User: The target is 2-amino-4-hydroxy-6-hydroxymethyldihydropteridine pyrophosphokinase, a folate biosynthesis enzyme, from Candidatus Abyssubacteria.

Target sequence: MRLCGSRNNKKQPGKVTTAYLGLGSNLGDREANINWALVELVRTAGCSLIKVSSLYETKPVGITEQPDFYNVAVAIQTDLAPKELLRRLKEVERKVGREKTFKWGPRVIDIDILLYDEMSVTEDNLEIPHPEMQHRAFVLAPLSEIAPSAKHSATGRTVRQMSEEIGSEGVSKLSR

Starting minibinder, 63 residues: QSIEEIFEEEREEELKKGRVRNPADAALALQRYRARRRAAAGGEDFFFDEEEDAEIFRYFLRR

This is the structural model for those sequences.
């Protein structure tokens, strides 16, 4: 385990918060990318997995036969503040797709912070609840599987309510 | 308690449960293994090798 460059000289009470993440991949071996992202989340200090949804596939609209997205939702416990959590998740994204000879290659996994407890956060390059989540079936379907009662802080609606409002057309839960 | 013993205990527990192997269950099993290993080593200073974690994850994916 590599130590971060900063150390808090004052012990703080453990503040454990539940956050919800969306993982997606549509490049390469999509399932393997998600699998290795899960491993890297387990390796991330300050984060513990609580639940992981089934794998979902979002069919493309139209006539293409290109690969669909694979999506999962993940619940974690964390003592990281939202900005630090984002930084750590960006590192996970890089590690999953990284080869030494291809370090500038395309990102093969996307990790979004969907909810961070019932907080609302608007900062540079970070918005929680995720601004698109309530309109995306490929987010709400897997999230409703693991956290139907979690609430969108801006609207007060539960994930189940939002998922029921938009439905799951074009999104399939894969058998596992 | 040795690393090998912790790994074998986690593997046997997963087999007793009869769970279908999938990436979500394998990731949670790896997490439990790591927590037990850290506890057996006396706390937070334990280092986890990246390749070892990957190998253990792959073992939890196997039937």
């Amino acid at each position: 385990m590599r130590l971060c460059g900063s150390r808090n000289n004052k012990k703080q009470p453990g503040k454990v918060t539940t956050a919800y993440l969306g993982l997606g991949s549509n490049l390469g071996d999509r399932e393997a990318n998600i699998n290795w992202a899960l491993v890297e989340l387990v390796r991330t200090a300050g984060c513990s997995l609580i639940k992981v949804s089934s794998l979902y596939e979002t069919k493309p609209v139209g006539i293409t036969e290109q690969p669909d997205f694979y999506n999962v939702a993940v619940a974690i416990q964390t003592d990281l503040a939202p900005k630090e959590l984002l930084r750590r998740l960006k590192e996970v994204e890089r590690k999953v797709g990284r080869e030494k000879t291809f370090k500038w290659g395309p990102r093969v996994i996307d990790i979004d912070i969907l909810l961070y407890d019932e907080m609302s956060v608007t900062e540079d390059n970070l918005e929680i609840p995720h601004p698109e989540m309530q309109h995306r079936a490929f987010v709400l379907a897997p999230l409703s599987e693991i956290a139907p009662s979690a609430k969108h802080s801006a609207t007060g609606r539960t994930v189940r309510q939002m998922s029921e409002e938009i439905g799951s057309e074009g999104v399939s839960k894969l058998s596992r | 308690q040795s690393i090998e013993e912790i790994f074998e205990e986690e593997r046997e527990e997963e087999l007793k449960k009869g769970r279908v192997r999938n990436p979500a269950d394998a990731a949670l099993a790896l997490q439990r293994y790591r927590a037990r290993r850290r506890a057996a080593a006396g706390g937070e200073d334990f280092f986890f090798d990246e390749e070892e974690d990957a190998e253990i994850f792959r073992y939890f994916l196997r039937r």

Where does the binder sit?

Expert: It covers a target helix bearing Asn35, Trp36, Leu38, Val39, Glu40, Val42 and Arg43, and a neighbouring strand running from Ser48 to Val52. The binder's second helix spans both, while its third lies against the target helix. All structures and outcomes here come from computed models, with nothing measured.

User: What happens on changing the binder's arginine 11 to leucine and glutamate 50 to alanine?

Expert: This variant is predicted to bind more tightly and becomes the working design. In the third helix, Glu50 rests against target Arg43 but also sits near the negative Glu40. Alanine only grazes Arg43, yet plausibly relieves that repulsion. Position 11, in the first helix, has no lasting target contact either way, though its change may contribute.

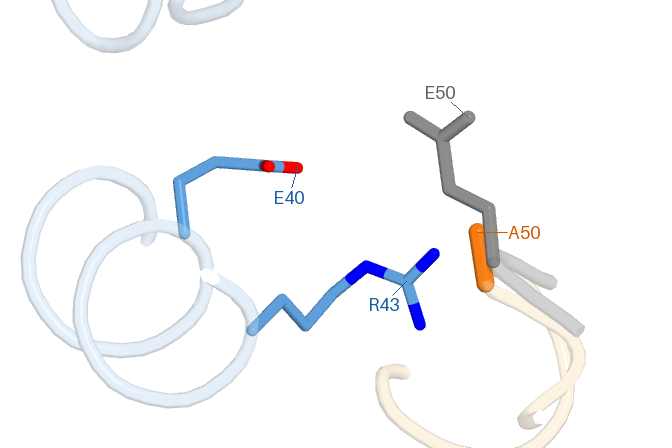
Glutamate 50 to alanine beside target Glu40 and Arg43, with the old side chain gray, the new one orange and target residues blue. Each close-up shows one of several predicted models, with close polar atoms joined by dashes; the text counts only contacts that most of the models share.

User: What about valine 20 to tryptophan with leucine 30 to methionine?

Expert: The pair comes out far behind in the prediction and is dropped. Leu30, in the second helix, lies against target Val39 and Val42, while the loop residue Val20 makes no consistent contact. The variant cannot be placed reliably, so the cause is unclear.

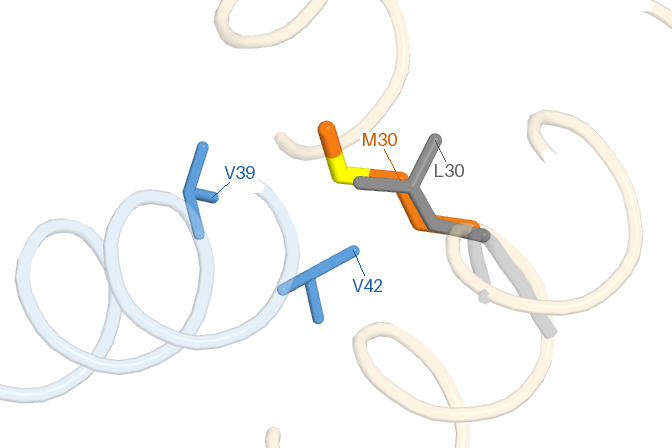
Leucine 30 to methionine, with target Val39 and Val42.

User: And alanine 27 to isoleucine with leucine 28 to isoleucine?

Expert: Predicted binding is much weaker, so the working design stands. Ala27 brushes target Leu38, Val42 and Leu49, and Leu28 leans on Leu49. No dependable arrangement emerges afterwards. Isoleucine branches close to the backbone and may fit this stretch of the second helix poorly.

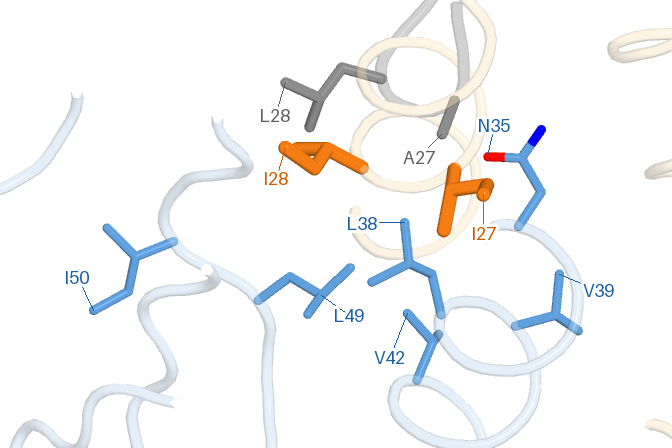
Alanine 27 and leucine 28 each to isoleucine, with target residues including Leu38, Val42 and Leu49.

User: How do isoleucine 3 to valine and alanine 54 to methionine fare?

Expert: They are predicted to boost binding, and both join the working design. In the third helix, Ala54 reaches only target Trp36, whereas the long, flexible methionine also meets Asn35 and Val39. Binder Ala50 now settles against target Arg43, although binder Phe57 and Arg58 lose touch with Trp36. Fuller coverage of the target helix is the likely benefit, since position 3 has no steady contact, but the changes are not tested separately.

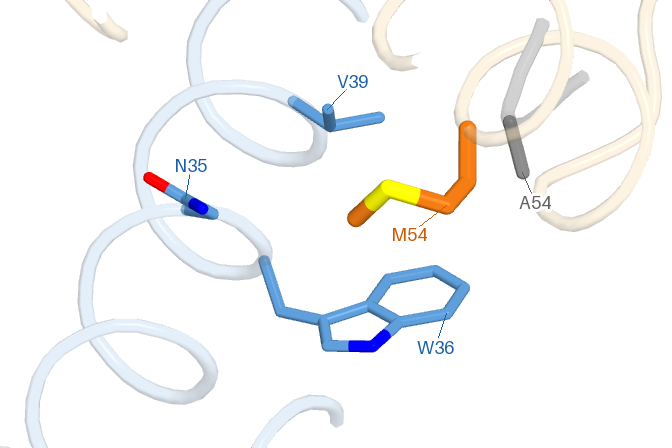
Alanine 54 to methionine, with target Asn35, Trp36 and Val39.

User: What of leucine 28 to phenylalanine and arginine 34 to serine?

Expert: Together they are predicted to be highly damaging and are not kept. Phenylalanine extends the contact from target Leu49 to Ile50, Lys51 and Val52. Serine, further along the second helix, removes a positive charge near target Arg43 but also gives up Arg34's packing against it. That loss may matter, or the ring may fit poorly despite touching more of the strand.

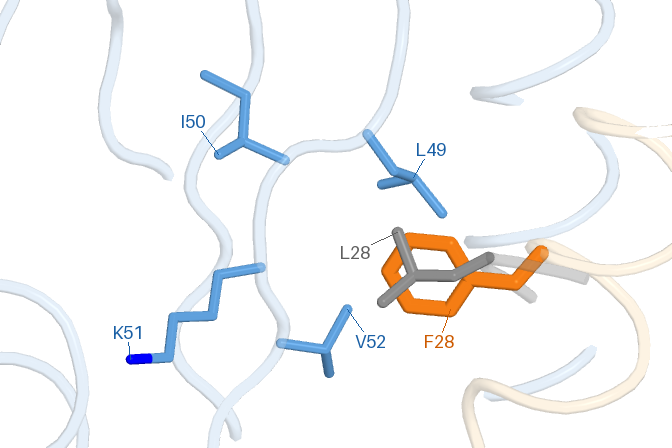
Leucine 28 to phenylalanine, with target Leu49, Ile50, Lys51 and Val52.

User: Suppose the changes are leucine 28 to proline and aspartate 49 to asparagine?

Expert: That variant is predicted to bind far more weakly and is set aside. Binder Leu28 touches target Leu49, and the binder's loop residue Asp49 makes a backbone hydrogen bond to target Arg43. The new contacts are uncertain, but proline lacks a backbone amide hydrogen and could disrupt the second helix.

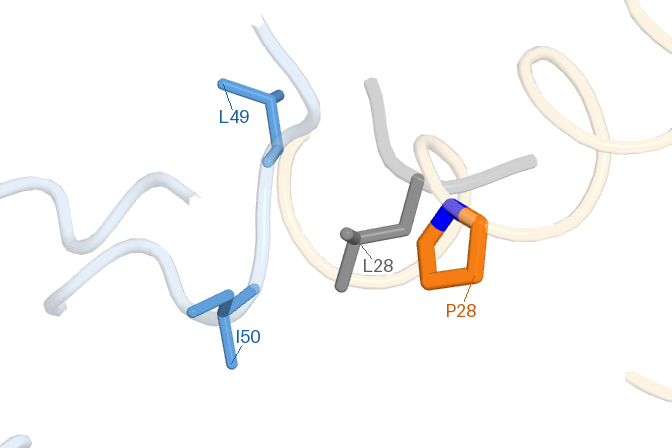
Leucine 28 to proline, laid onto the earlier design's pose, with target Leu49 and Ile50.

User: And aspartate 53 to leucine with methionine 54 to isoleucine?

Expert: These are predicted to diminish binding sharply, and neither stays. Asp53, in the third helix, forms a salt bridge with target Arg43, which leucine cannot do. Isoleucine also lacks methionine's reach across target Asn35, Trp36 and Val39. Either loss could explain why the variant finds no convincing placement.

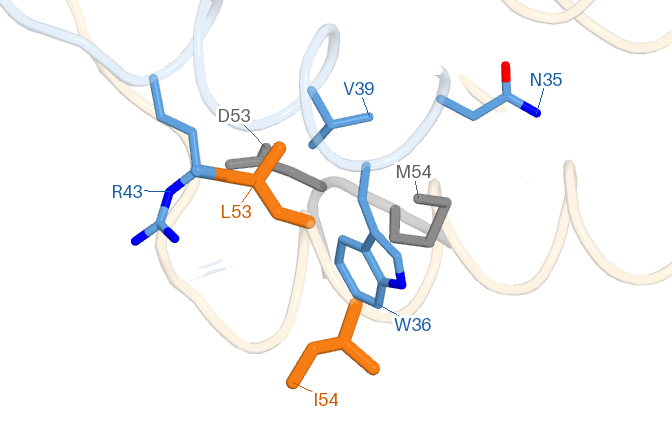
Methionine 54 to isoleucine and aspartate 53 to leucine, with target Asn35, Trp36, Val39 and Arg43.

User: What do leucine 30 to valine and arginine 34 to glutamate do?

Expert: They fall far behind the working design in the prediction. Glutamate might seem a better neighbour than Arg34 for the target's positive Arg43, but no trustworthy model shows such a pairing. Valine may also be too short to preserve Leu30's contact with target Val39 and Val42.

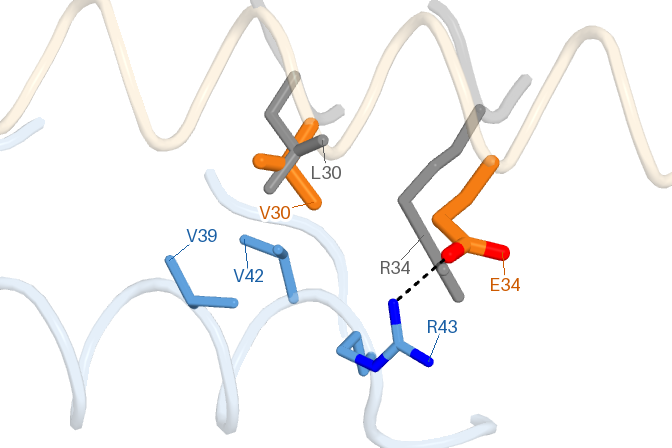
Leucine 30 to valine and arginine 34 to glutamate, with target Val39, Val42 and Arg43.

User: How about alanine 50 to glycine and aspartate 53 to proline?

Expert: Much weaker binding is predicted, so both are discarded. Ala50 and Asp53 both lie against target Arg43, and the variant's position is unresolved. The salt-bridging charge is gone, and glycine and proline could each destabilize the start of the third helix.

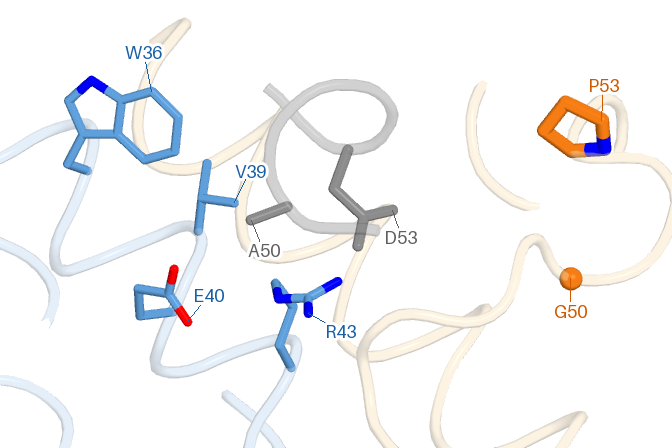
Alanine 50 to glycine and aspartate 53 to proline, overlaid on the earlier pose, with target Trp36, Val39, Glu40 and Arg43.

User: And aspartate 53 to glutamine with methionine 54 to valine?

Expert: This combination is predicted to be severely damaging and is not adopted. Glutamine can hydrogen bond but lacks aspartate's charge for target Arg43, and valine probably cannot span target Asn35, Trp36 and Val39. Without a reliable bound structure, both explanations remain inferences.

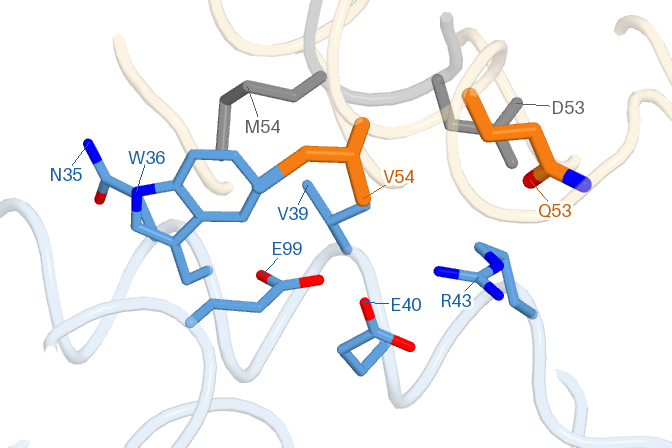
Methionine 54 to valine and aspartate 53 to glutamine, with target residues including Asn35, Trp36, Val39 and Arg43.

User: What follows from phenylalanine 48 to isoleucine and phenylalanine 57 to methionine?

Expert: The variant is predicted to bind more weakly, so both phenylalanines stay. Loop position 48 retains its backbone hydrogen bond to target Arg43. In the third helix, Met57 keeps Phe57's contacts with target Asn35 and Val39 and adds Leu38. The contacts do not explain the decline, though rigid rings may support the interface or fold better.

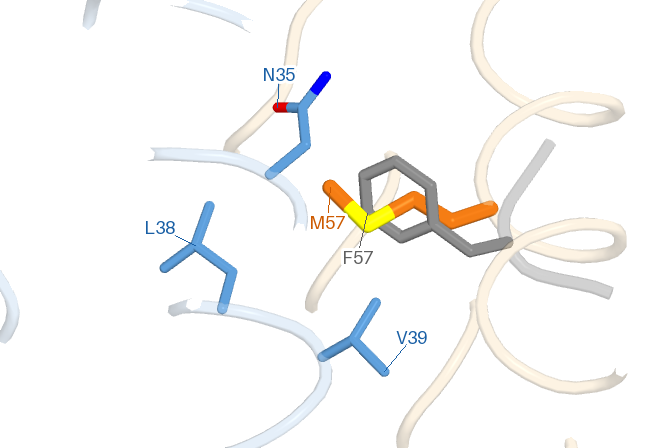
Phenylalanine 57 to methionine, with target Asn35, Leu38 and Val39.

User: What about proline 23 to lysine and alanine 50 to isoleucine?

Expert: The prediction puts them far behind, leaving the working design unchanged. Pro23 meets target Asn35 and Ala50 meets target Arg43, but their replacements cannot be located with confidence. Proline may help start the second helix, and isoleucine may crowd Arg43.

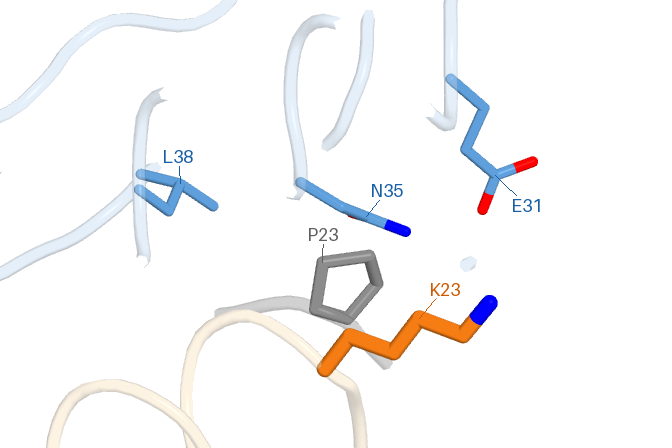
Proline 23 to lysine, superimposed on the earlier pose, with target Glu31, Asn35 and Leu38.

User: And arginine 34 to valine with alanine 50 to leucine?

Expert: They are predicted to diminish binding greatly and are left out. Position 34 trades target Arg43 for Val42, while Leu50 keeps target Arg43 and adds Trp36. These new hydrophobic contacts do not account for the result. Arg34's packing may be worth more than its charge costs, or leucine may be too bulky here.

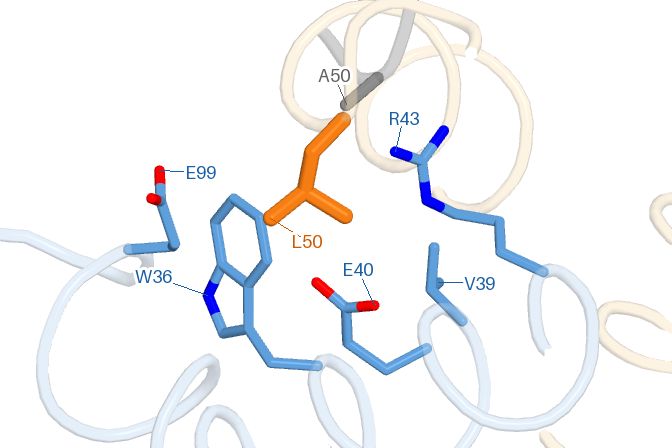
Alanine 50 to leucine, with target residues including Trp36, Glu40 and Arg43.

User: How does leucine 28 to tryptophan do with leucine 30 to valine?

Expert: The variant is expected to bind far more weakly, so the leucines remain. Between them they cover target Leu49, Val39 and Val42, and no clear binding mode survives their replacement. Tryptophan may be too large for the strand, and valine too short for the helix.

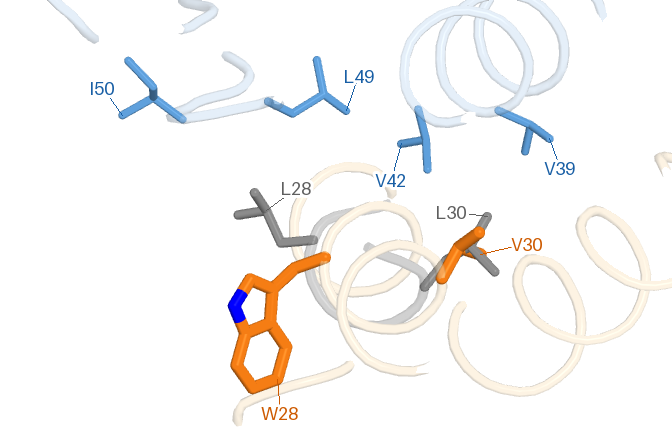
Leucine 30 to valine and leucine 28 to tryptophan, with target Val39, Val42, Leu49 and Ile50.

User: What about tyrosine 33 to phenylalanine and aspartate 49 to serine?

Expert: The pair is predicted to be advantageous and enters the working design. Position 33, in the second helix, has no persistent target contact with either ring, and binder Ser49 keeps the backbone hydrogen bond to target Arg43. The contacts therefore leave the gain unexplained. Less negative charge in the loop or better internal packing could contribute.

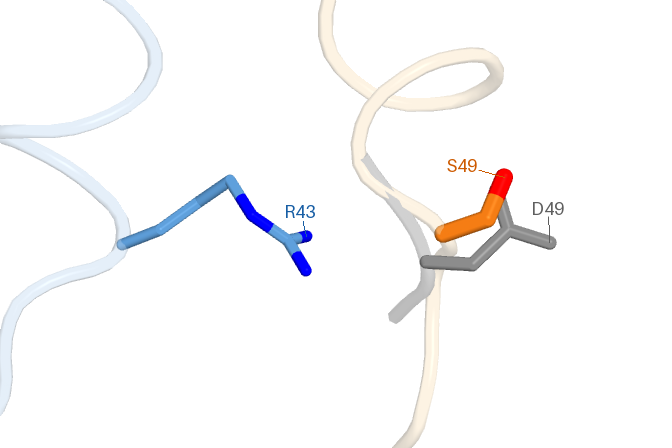
Aspartate 49 to serine, with target Arg43.

User: And glutamate 51 to lysine with phenylalanine 57 to leucine?

Expert: This variant comes out far behind in the prediction and is dropped. Glu51, in the third helix, sits near target Glu99, so reversing its charge looks attractive, but the model is too uncertain to show a salt bridge. Losing Phe57's ring against target Asn35 and Val39 might outweigh any benefit.

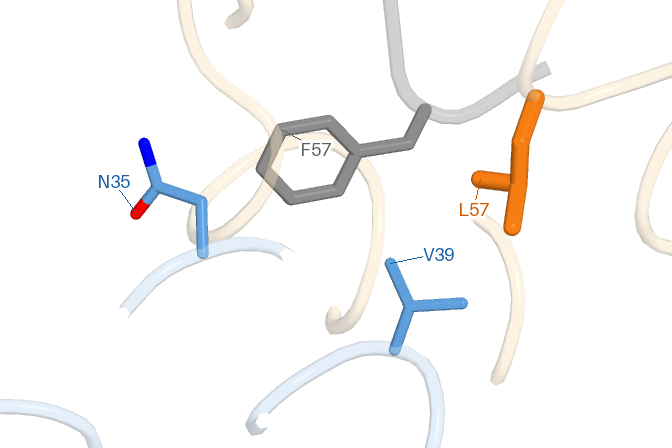
Phenylalanine 57 to leucine, with target Asn35 and Val39.

User: What happens with glutamine 31 to alanine and methionine 54 to leucine?

Expert: Predicted binding diminishes steeply, and neither is retained. Gln31, in the second helix, lies against target Val42, Ser48 and Leu49 and hydrogen bonds to the Leu49 backbone. Alanine's side chain cannot make that bond, and branched leucine may not follow the target helix as methionine does. The variant has no settled placement.

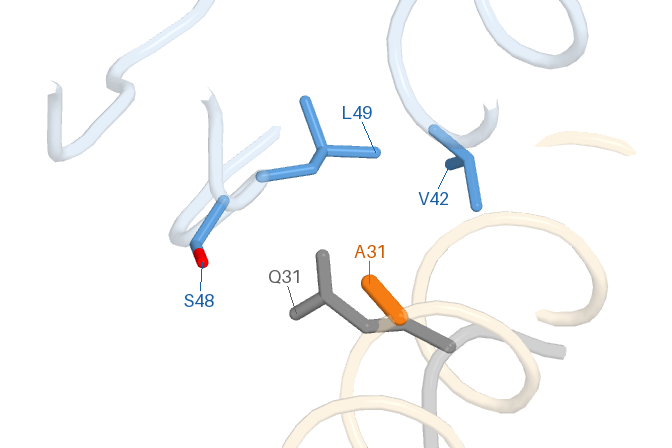
Glutamine 31 to alanine, with target Val42, Ser48 and Leu49.

User: How about aspartate 53 to arginine and phenylalanine 57 to asparagine?

Expert: They are predicted to be very damaging, so the working design holds. Arginine replaces target Arg43's salt-bridge partner with a like charge, and asparagine removes a broad nonpolar surface from target Asn35 and Val39. Both plausibly hurt, although the new geometry is undetermined.

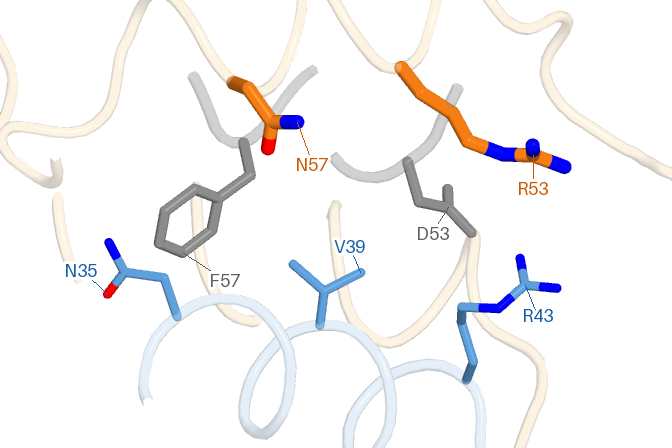
Aspartate 53 to arginine and phenylalanine 57 to asparagine, laid onto the earlier pose, with target Asn35, Val39 and Arg43.

User: And leucine 30 to tyrosine with alanine 50 to proline?

Expert: Weaker binding is predicted, and the changes are not kept. Tyr30 still meets target Val39 and Val42, and Pro50 still meets target Arg43. Elsewhere, binder Pro23 and Ala27 lose target Asn35 and Leu38 respectively, and binder Ser49 loses its backbone hydrogen bond to Arg43. This suggests that accommodating the new residues shifts the binder.

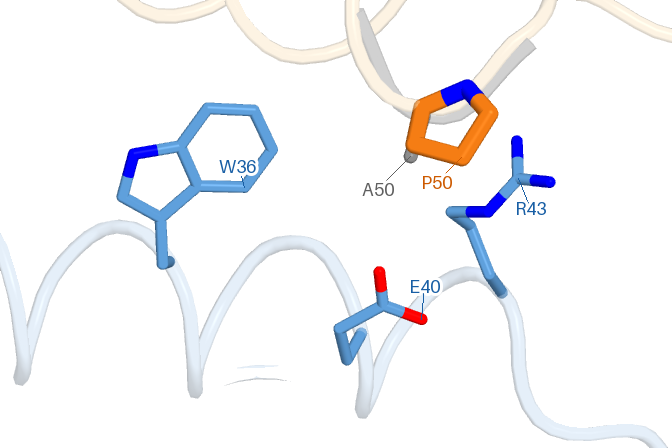
Alanine 50 to proline, with target Trp36, Glu40 and Arg43.

User: Which design is best overall?

Expert: It is the working design carrying isoleucine 3 to valine, arginine 11 to leucine, tyrosine 33 to phenylalanine, aspartate 49 to serine, glutamate 50 to alanine and alanine 54 to methionine. It comes out far ahead of the start in the prediction, with a confidently modelled interface.

Final sequence: QSVEEIFEEELEEELKKGRVRNPADAALALQRFRARRRAAAGGEDFFFSAEEDMEIFRYFLRR

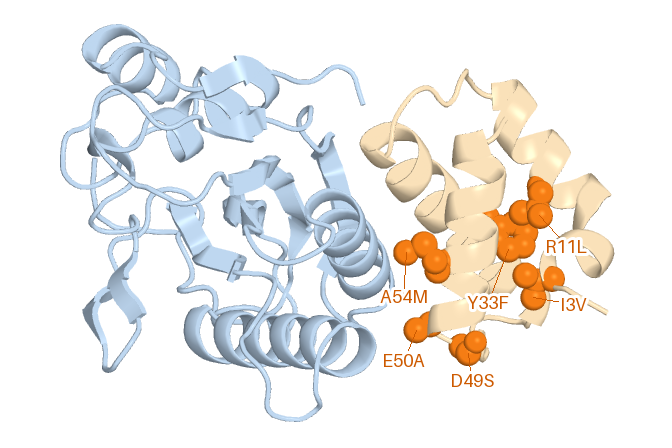
The final complex, with the target pale blue, the binder pale orange and side chains that differ from the start as orange spheres.

User: What does this target want from a binder?

Expert: The predictions favor nonpolar coverage of the target helix, with binder Leu30 on Val39 and Val42, a long, flexible Met54 across Asn35, Trp36 and Val39, and an aromatic Phe57 beside it. Along the target strand, they favor binder Leu28 against Leu49 and binder Gln31 bonding to its backbone.

Around target Arg43, they favor a negative Asp53, backbone hydrogen bonds from binder positions 48 and 49, a small, uncharged Ala50 and, despite its charge, Arg34. They argue against negative charge near target Glu40, new prolines in the interface helices, and shorter or much bulkier replacements for the main packing residues. Because every variant pairs two changes, each preference for a single position remains an inference.